Client: The target is a bacterial protein with a tyrosine phosphatase domain: MHLPMELIPIDDHERLFIGTAITDWGPIEATGIRLVIDLEDGLDGGVPTAPDRILYVYFPMRDAELPNPASLRHTAAFAAAMYRSDHKVLVHCEMGYNRSALMGGLILHELGWAGADAVTRLVERRPGALFNEVFRAYLLGLPRAIGTEGLPEPR

The starting design is a 91-residue minibinder: NEEEDEDEVITFVIIQSDGEQPKIIFKNNKGLDDVMKKVLIEFLKAFAKESTVTITKKRKNKEKTVTISDEDFDEEEIDEKLEKFILDIDQ

Predicted starting complex, target first:
């Protein structure tokens, strides 16, 4: 079965994406994605190495209970810093519903979104996202970051 | 100098946690700008203080690896080792 992979923008500027398993790096390079965070168990094959345009972070996690929250937050902060430096970011898992949505929501939160707003956006852009109740509850409990109240633009 | 292949150096940054904790593997060939180096250093510092971080720098036929954990080094030593290793990644 050769279903197309999906790259789903979740911010307002088409610079932050969640996605499914990667089967073709061409669209990722064509989109100009600079950082890829792989949350699926098993390293992606064929990661481009020349030219040096893609940074690849392998953070395998189960679609089950939360991993170490500090690890999640450090990874989200790294991705948010890359985003603020005008780099495009992709976070992917197998199906694009739970693991990538969790990390995508955490990145939105680092960029100034309240967790509830991030959840609303994720479900809007990926219907059915966050059917993992543990992941959804974690995001819903995150208040808006300080300093973004008057300008609800993602950072 | 076209006879030198130093621009083709592949650099891998691998962050691994012991046991059942998540592993973070950062792979990059070359061309980190100063902003990306700073962001990477802060990212690695955060992990090295709670996990084992293994960083491999590969330069054509030479390979260097540093393994950093809070078991063996205090916080200041970890910071110095990461900064030195990453700042020299394109050297």
């Amino acid at each position: 079965m050769h279903l197309p992979m999906e790259l789903i923008p979740i911010d307002d500027h088409e610079r932050l994406f969640i996605g499914t398993a990667i089967t073709d790096w061409g669209p990722i390079e064509a989109t100009g994605i600079r950082l890829v965070i792989d949350l699926e168990d098993g390293l992606d094959g064929g990661v481009p190495t020349a030219p040096d345009r893609i940074l690849y972070v392998y953070f395998p996690m189960r679609d089950a209970e939360l991993p170490n929250p500090a690890s999640l937050r450090h990874t989200a902060a790294f991705a948010a810093a890359m985003y603020r430096s005008d780099h495009k970011v992709l976070v992917h898992c197998e199906m694009g519903y739970n693991r990538s949505a969790l990390m995508g929501g955490l990145i939105l939160h680092e960029l100034g979104w309240a967790g509830a707003d991030a959840v609303t956006r994720l479900v809007e852009r990926r219907p059915g996202a966050l059917f993992n109740e543990v992941f959804r509850a974690y995001l819903l409990g995150l208040p808006r970051a300080i300093g973004t109240e008057g300008l609800p633009e993602p950072r | 100098n076209e006879e030198e292949d130093e621009d083709e150096v592949i650099t891998f940054v691998i962050i691994q946690s012991d046991g059942e904790q998540p592993k973070i593997i950062f792979k990059n060939n070359k061309g980190l700008d100063d902003v990306m180096k700073k962001v990477l250093i802060e990212f690695l510092k955060a992990f090295a203080k709670e996990s084992t971080v293994t960083i491999t720098k590969k330069r054509k036929n030479k390979e260097k690896t540093v393994t950093i954990s809070d078991e063996d080094f205090d916080e200041e030593e970890i910071d110095e080792k990461l900064e030195k290793f990453i700042l020299d990644i394109d050297q």

Where do they meet?

Consultant: The binder's second strand runs along a target strand spanning L55 to F59, with a backbone hydrogen bond to Y58. Its first helix lies against a target helix carrying S71, H74, T75, F78, A81 and M82. All structures and binding outcomes here are computed predictions, not measurements.

Client: What happens if we swap the binder's V to R at position 39?

Consultant: Predicted binding is about the same. Arginine touches target F78 and A81 just as valine does, perhaps using its hydrocarbon stem. The start remains the working design.

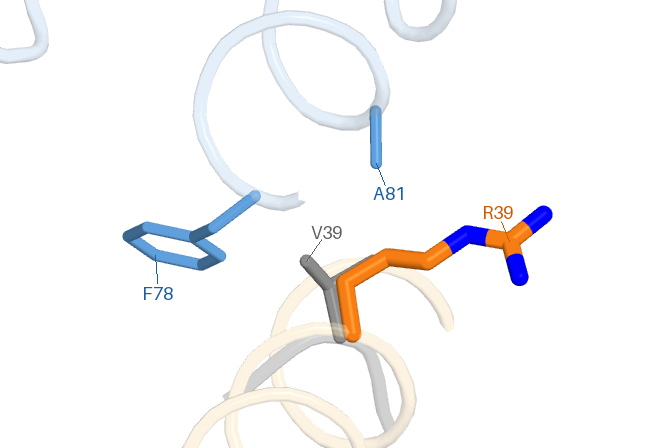
V to R at binder position 39 beside F78 and A81, with the old side chain gray, the new one orange and target residues blue. Throughout, dashed lines are the polar contacts of just the one model drawn; the description keeps to bonds found in a majority of the models.

Client: And F to R at position 47?

Consultant: That mutant is predicted to bind more weakly, so we leave it. Phenylalanine rests against target S71 and H74, whereas the arginine mutant cannot be placed reliably. A flexible, charged chain may be a poor substitute for that flat ring.

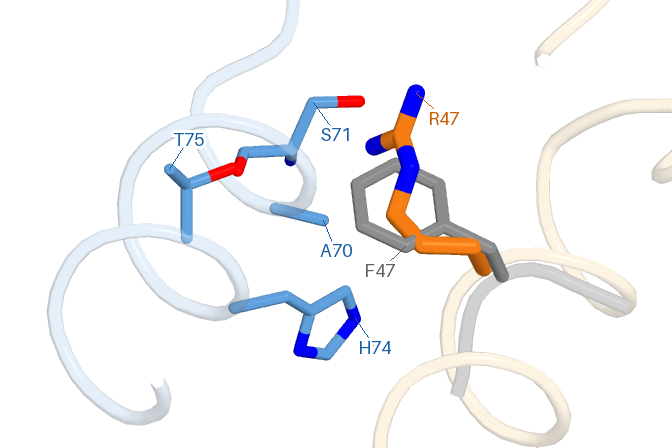
F to R at position 47, overlaid on the earlier pose, near target S71, H74 and T75.

Client: How about F to W at position 43?

Consultant: Predicted binding hardly changes, and we keep phenylalanine. Tryptophan retains target H74, T75 and F78 and also reaches V57. However, binder F26 loses V57 and F78, so the larger ring may simply take over its neighbor's contacts.

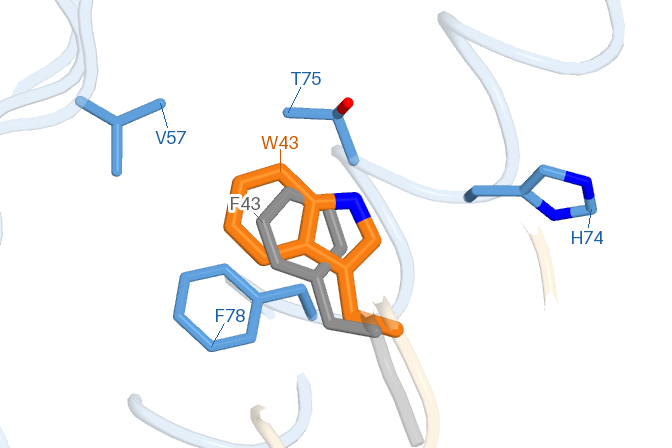
F to W at position 43 with target V57, H74, T75 and F78.

Client: Suppose we combine F to V at position 43 with E to K at position 50?

Consultant: The pair is predicted to bind more weakly and is dropped. Originally, F43 covers target H74, T75 and F78, and E50 hydrogen-bonds to H74. The mutant has no dependable modeled position. Losing the ring or reversing the charge could each be responsible.

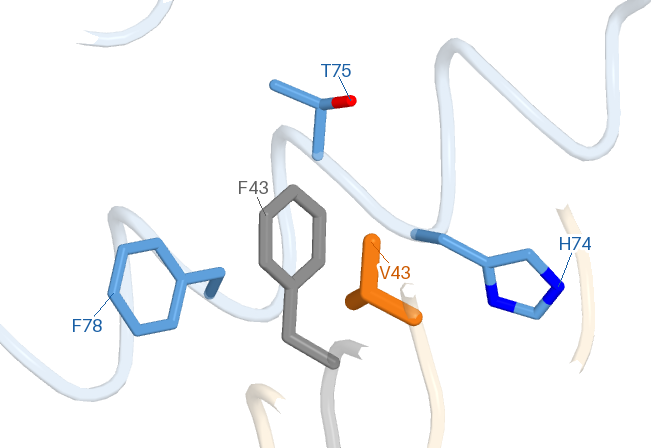
F to V at position 43, one of two swaps, near target H74, T75 and F78.

Client: What about F to M at position 26, with A to K at position 46?

Consultant: The prediction is essentially level, so neither is adopted. Methionine, also hydrophobic, keeps the ring's contacts with target L55, V57 and F78, while lysine meets H74 as alanine does.

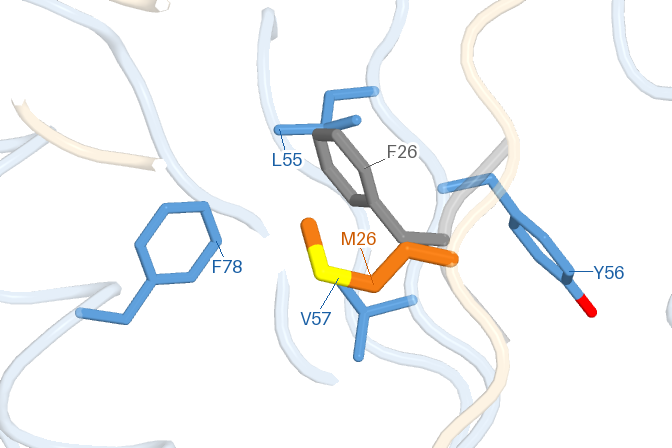
F to M at position 26, one of two swaps, beside target L55, V57 and F78.

Client: What does E to D at position 50 do?

Consultant: It is predicted to bind more tightly and becomes the working design. The shorter acid gives up the hydrogen bond to target H74 and finds no lasting partner. Meanwhile the binder shifts: its I24 reaches target L43, its I25 trades Y58 for L55 and V57, and its F26 leaves those two. The gain may come from this resettling of the strand.

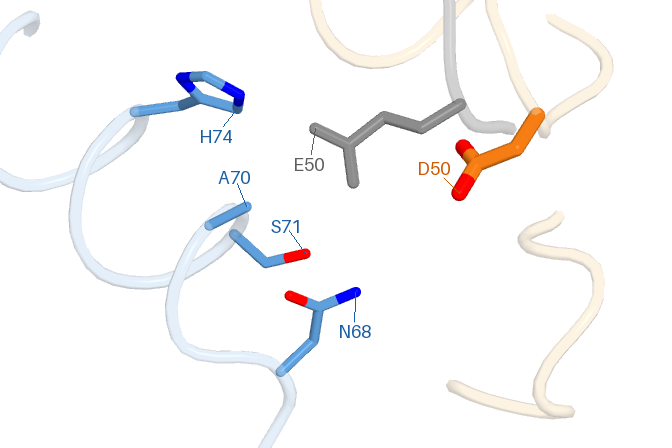
E to D at position 50 near target N68, S71 and H74.

Client: And V to L at position 39?

Consultant: No real change is predicted, so valine stays. Leucine adds target M82 to F78 and A81, but the binder moves and its I24 and I25 each lose a hydrophobic contact, possibly canceling any benefit.

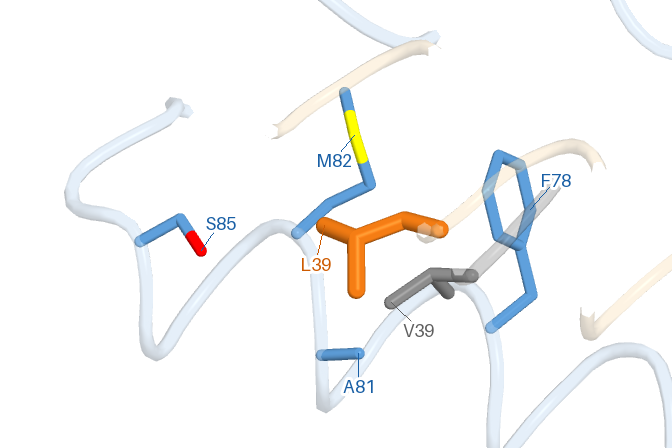
V to L at position 39 with target F78, A81 and M82.

Client: How does I to L at position 24 fare alongside L to K at position 40?

Consultant: This mutant is predicted to bind much more weakly, and we discard it. In the working design, I24 touches target L43 and L40 touches target F78; the mutant's placement is uncertain. Putting a charge against F78 is a plausible cause, but the two swaps cannot be separated.

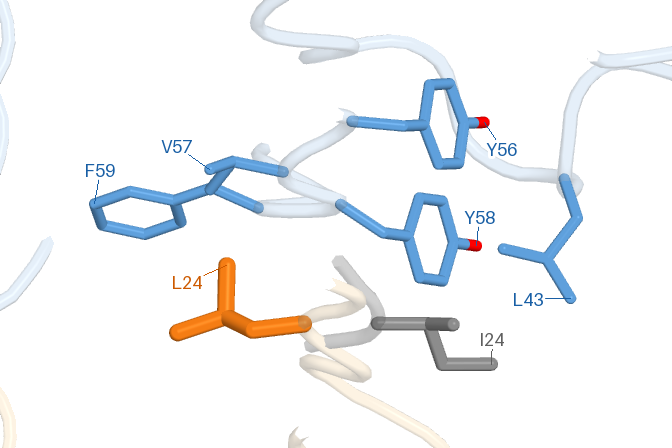
I to L at position 24, one of two swaps, overlaid on the earlier pose near target L43, Y56 and Y58.

Client: What about K to I at position 23?

Consultant: It is predicted to bind far more tightly, making it the working design. Lysine touches target Y58 and F59, while isoleucine touches only F59. The binder repositions, bringing its F26 onto target L43 and P48 and its I10 onto P48, as I24 leaves L43. Isoleucine is hydrophobic and suits strands, so it may favor this new alignment.

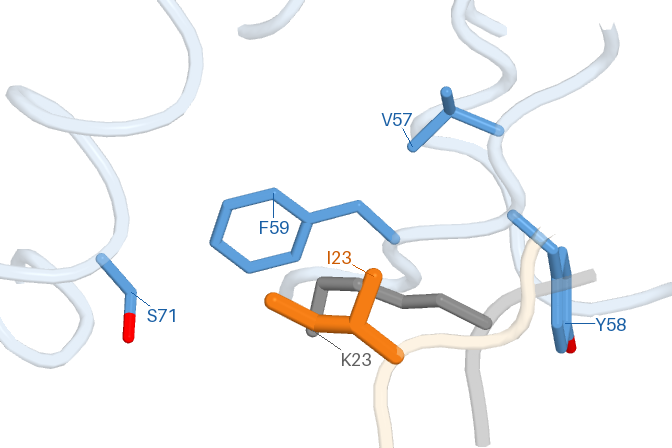
K to I at position 23 beside target V57, Y58 and F59.

Client: Then F to L at position 26?

Consultant: The leucine mutant is predicted to bind more weakly. Phenylalanine now sits among target L43, V47, P48 and Y56. Leucine loses L43, and binder I10 comes away from P48. This patch seems to need the ring's reach, so F26 stays. The tolerated methionine faces different residues, in the earlier pose.

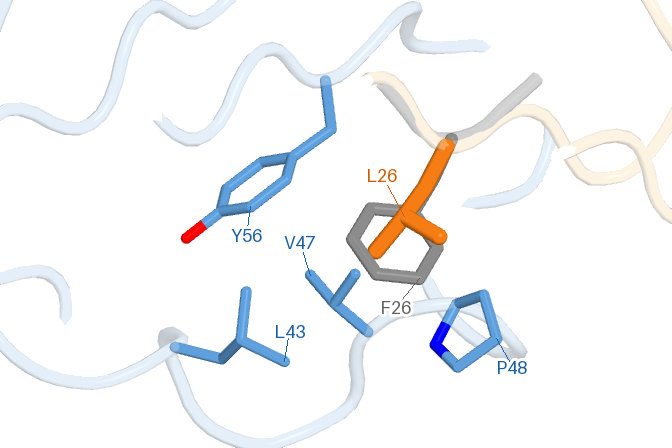
F to L at position 26 among target L43, V47, P48 and Y56.

Client: And F to T at position 26?

Consultant: Again the design is predicted to bind more weakly, and we pass. Threonine preserves the backbone hydrogen bond to target Y56 but none of the ring's side-chain packing. Strand pairing apparently cannot make up for the uncovered hydrophobic patch.

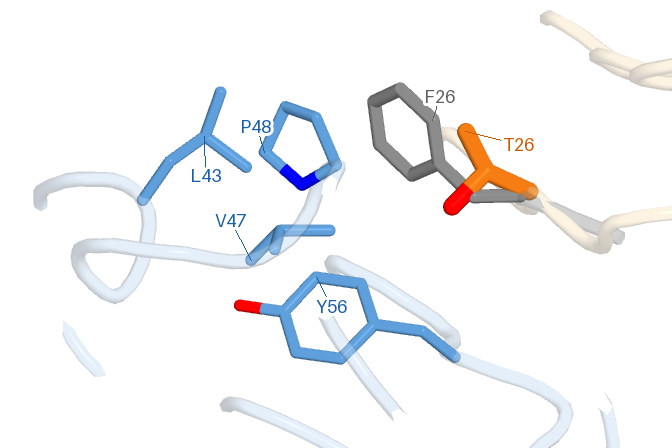
F to T at position 26 with target L43, V47, P48 and Y56.

Client: What comes of G to K at position 31?

Consultant: Predicted binding holds steady, and glycine remains. Its backbone hydrogen-bonds to target R34, which lysine only grazes. Binder N28 gains a hydrogen bond to the backbone of target P51, which may compensate.

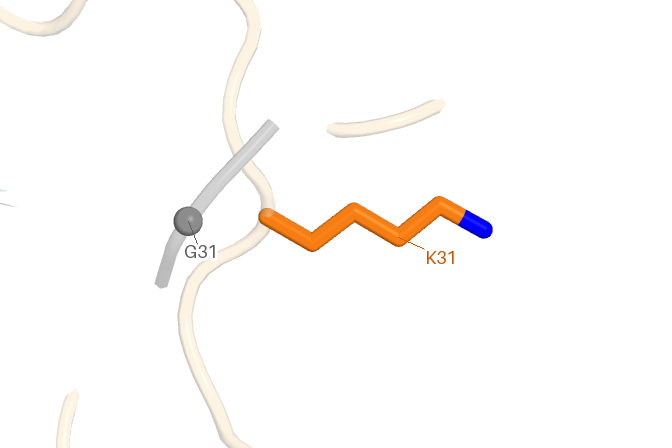
G to K at position 31, with the old binder overlaid on the new pose and no target residue near enough to draw.

Client: How about D to E at position 34?

Consultant: It makes no appreciable difference to the prediction. Neither acid on this helix keeps contact with the target, so the working design stands.

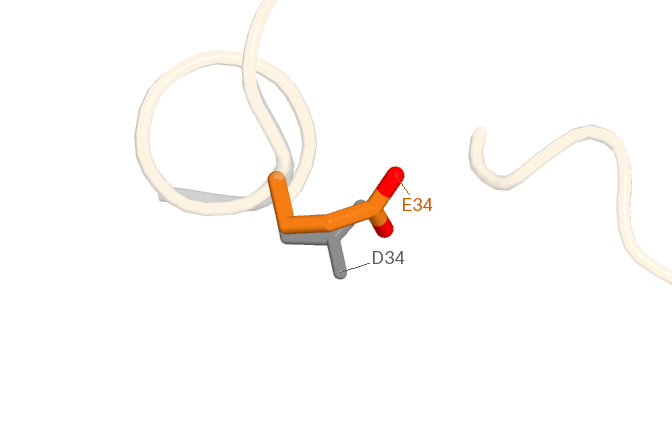
D to E at position 34, with no target residue close enough to show.

Client: What about L to I at position 32, plus F to Y at position 43?

Consultant: Together they are predicted to bind more tightly, and both enter the working design. Leucine touches only target L55, while isoleucine also reaches R53 and I54. Tyrosine keeps the ring against target H74, T75 and F78 and adds a hydrogen bond to T75, an option its hydroxyl provides. Either swap, or both, could supply the gain.

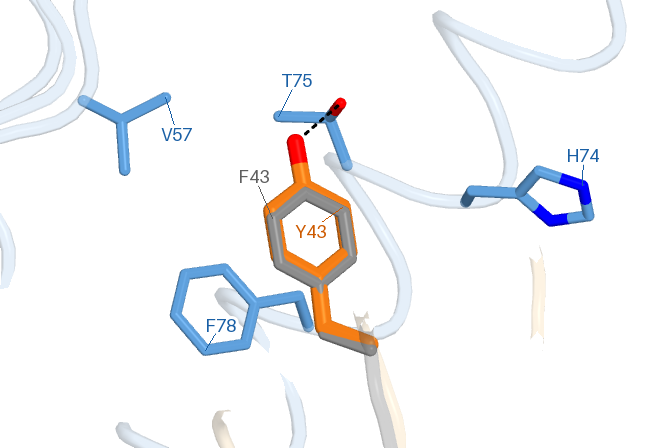
F to Y at position 43, one of two swaps, beside target H74, T75 and F78.

Client: And I to Y at position 24?

Consultant: The two are predicted to bind about equally, so isoleucine stays. Both lean on target Y58 and hydrogen-bond to it through the backbone. The ring finds no additional partner.

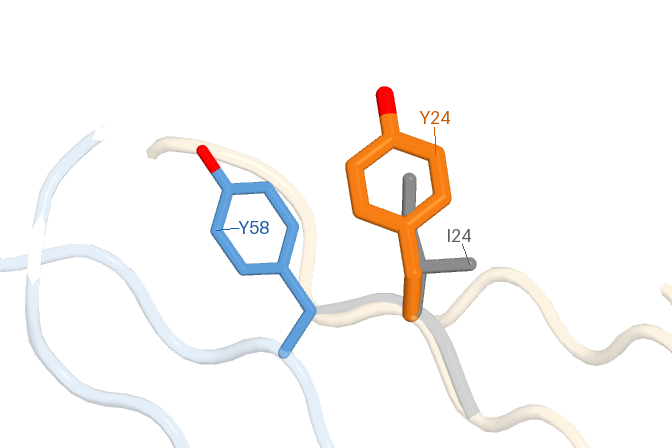
I to Y at position 24 next to target Y58.

Client: What if I to Y at position 24 comes with N to L at position 29?

Consultant: That combination is predicted to bind more weakly and is set aside. Y24 keeps the contacts with target Y58, and neither residue at 29 steadily touches the target. Yet binder F26 loses its packing with target P48 and Y56, and I10 loses P48, while K27 gains backbone partners in target P51 and D52. Since tyrosine alone is neutral, the leucine is the likelier cause, perhaps by reshaping its loop.

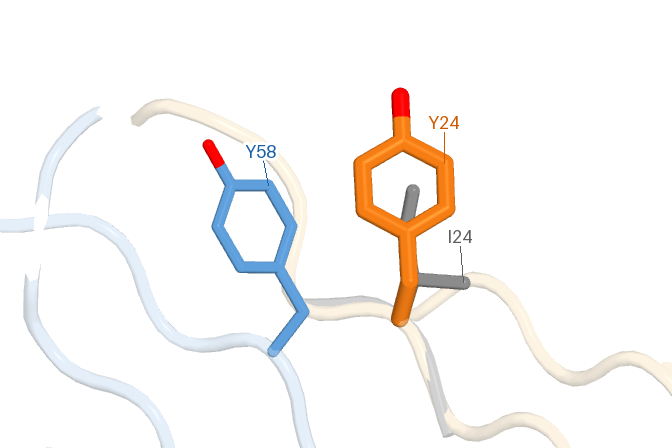
I to Y at position 24, one of two swaps, beside target Y58.

Client: Which design comes out best overall?

Consultant: The one carrying E to D at position 50, K to I at position 23, L to I at position 32 and F to Y at position 43. It is predicted to bind far more tightly than the start, with a confidently modeled interface.

Its sequence is: NEEEDEDEVITFVIIQSDGEQPIIIFKNNKGIDDVMKKVLIEYLKAFAKDSTVTITKKRKNKEKTVTISDEDFDEEEIDEKLEKFILDIDQ

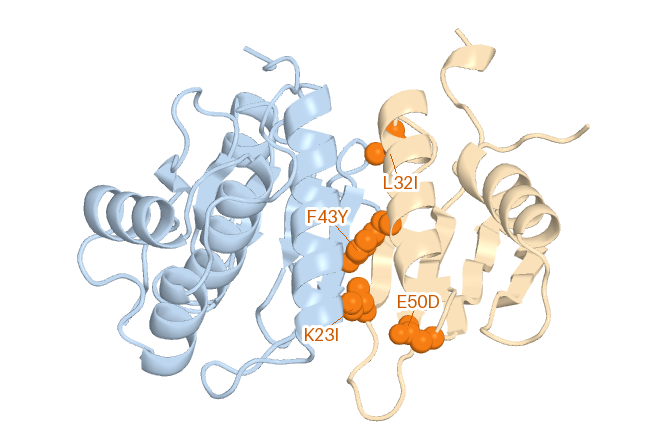
The final complex, with the target pale blue, the binder pale orange and side chains that differ from the start as orange spheres.

Client: So what does this target want from a binder?

Consultant: The predictions favor a strand whose backbone pairs with target Y56 and Y58, with isoleucine at binder position 23 against F59 and phenylalanine at 26 covering target L43, V47, P48 and Y56. On the binder's helix, they favor aromatic rings at 43 and 47 around target H74, and leucine at 40 against F78. Tyrosine at 43 and isoleucine at 32 help as a pair, and aspartate beats glutamate at 50, apparently indirectly. Positions 31, 34 and 39 tolerate the swaps tried.

They argue against leucine or threonine at 26 in this pose, arginine at 47 and probably leucine at 29. Valine at 43 with lysine at 50, and leucine at 24 with lysine at 40, are also disfavored, though only as pairs.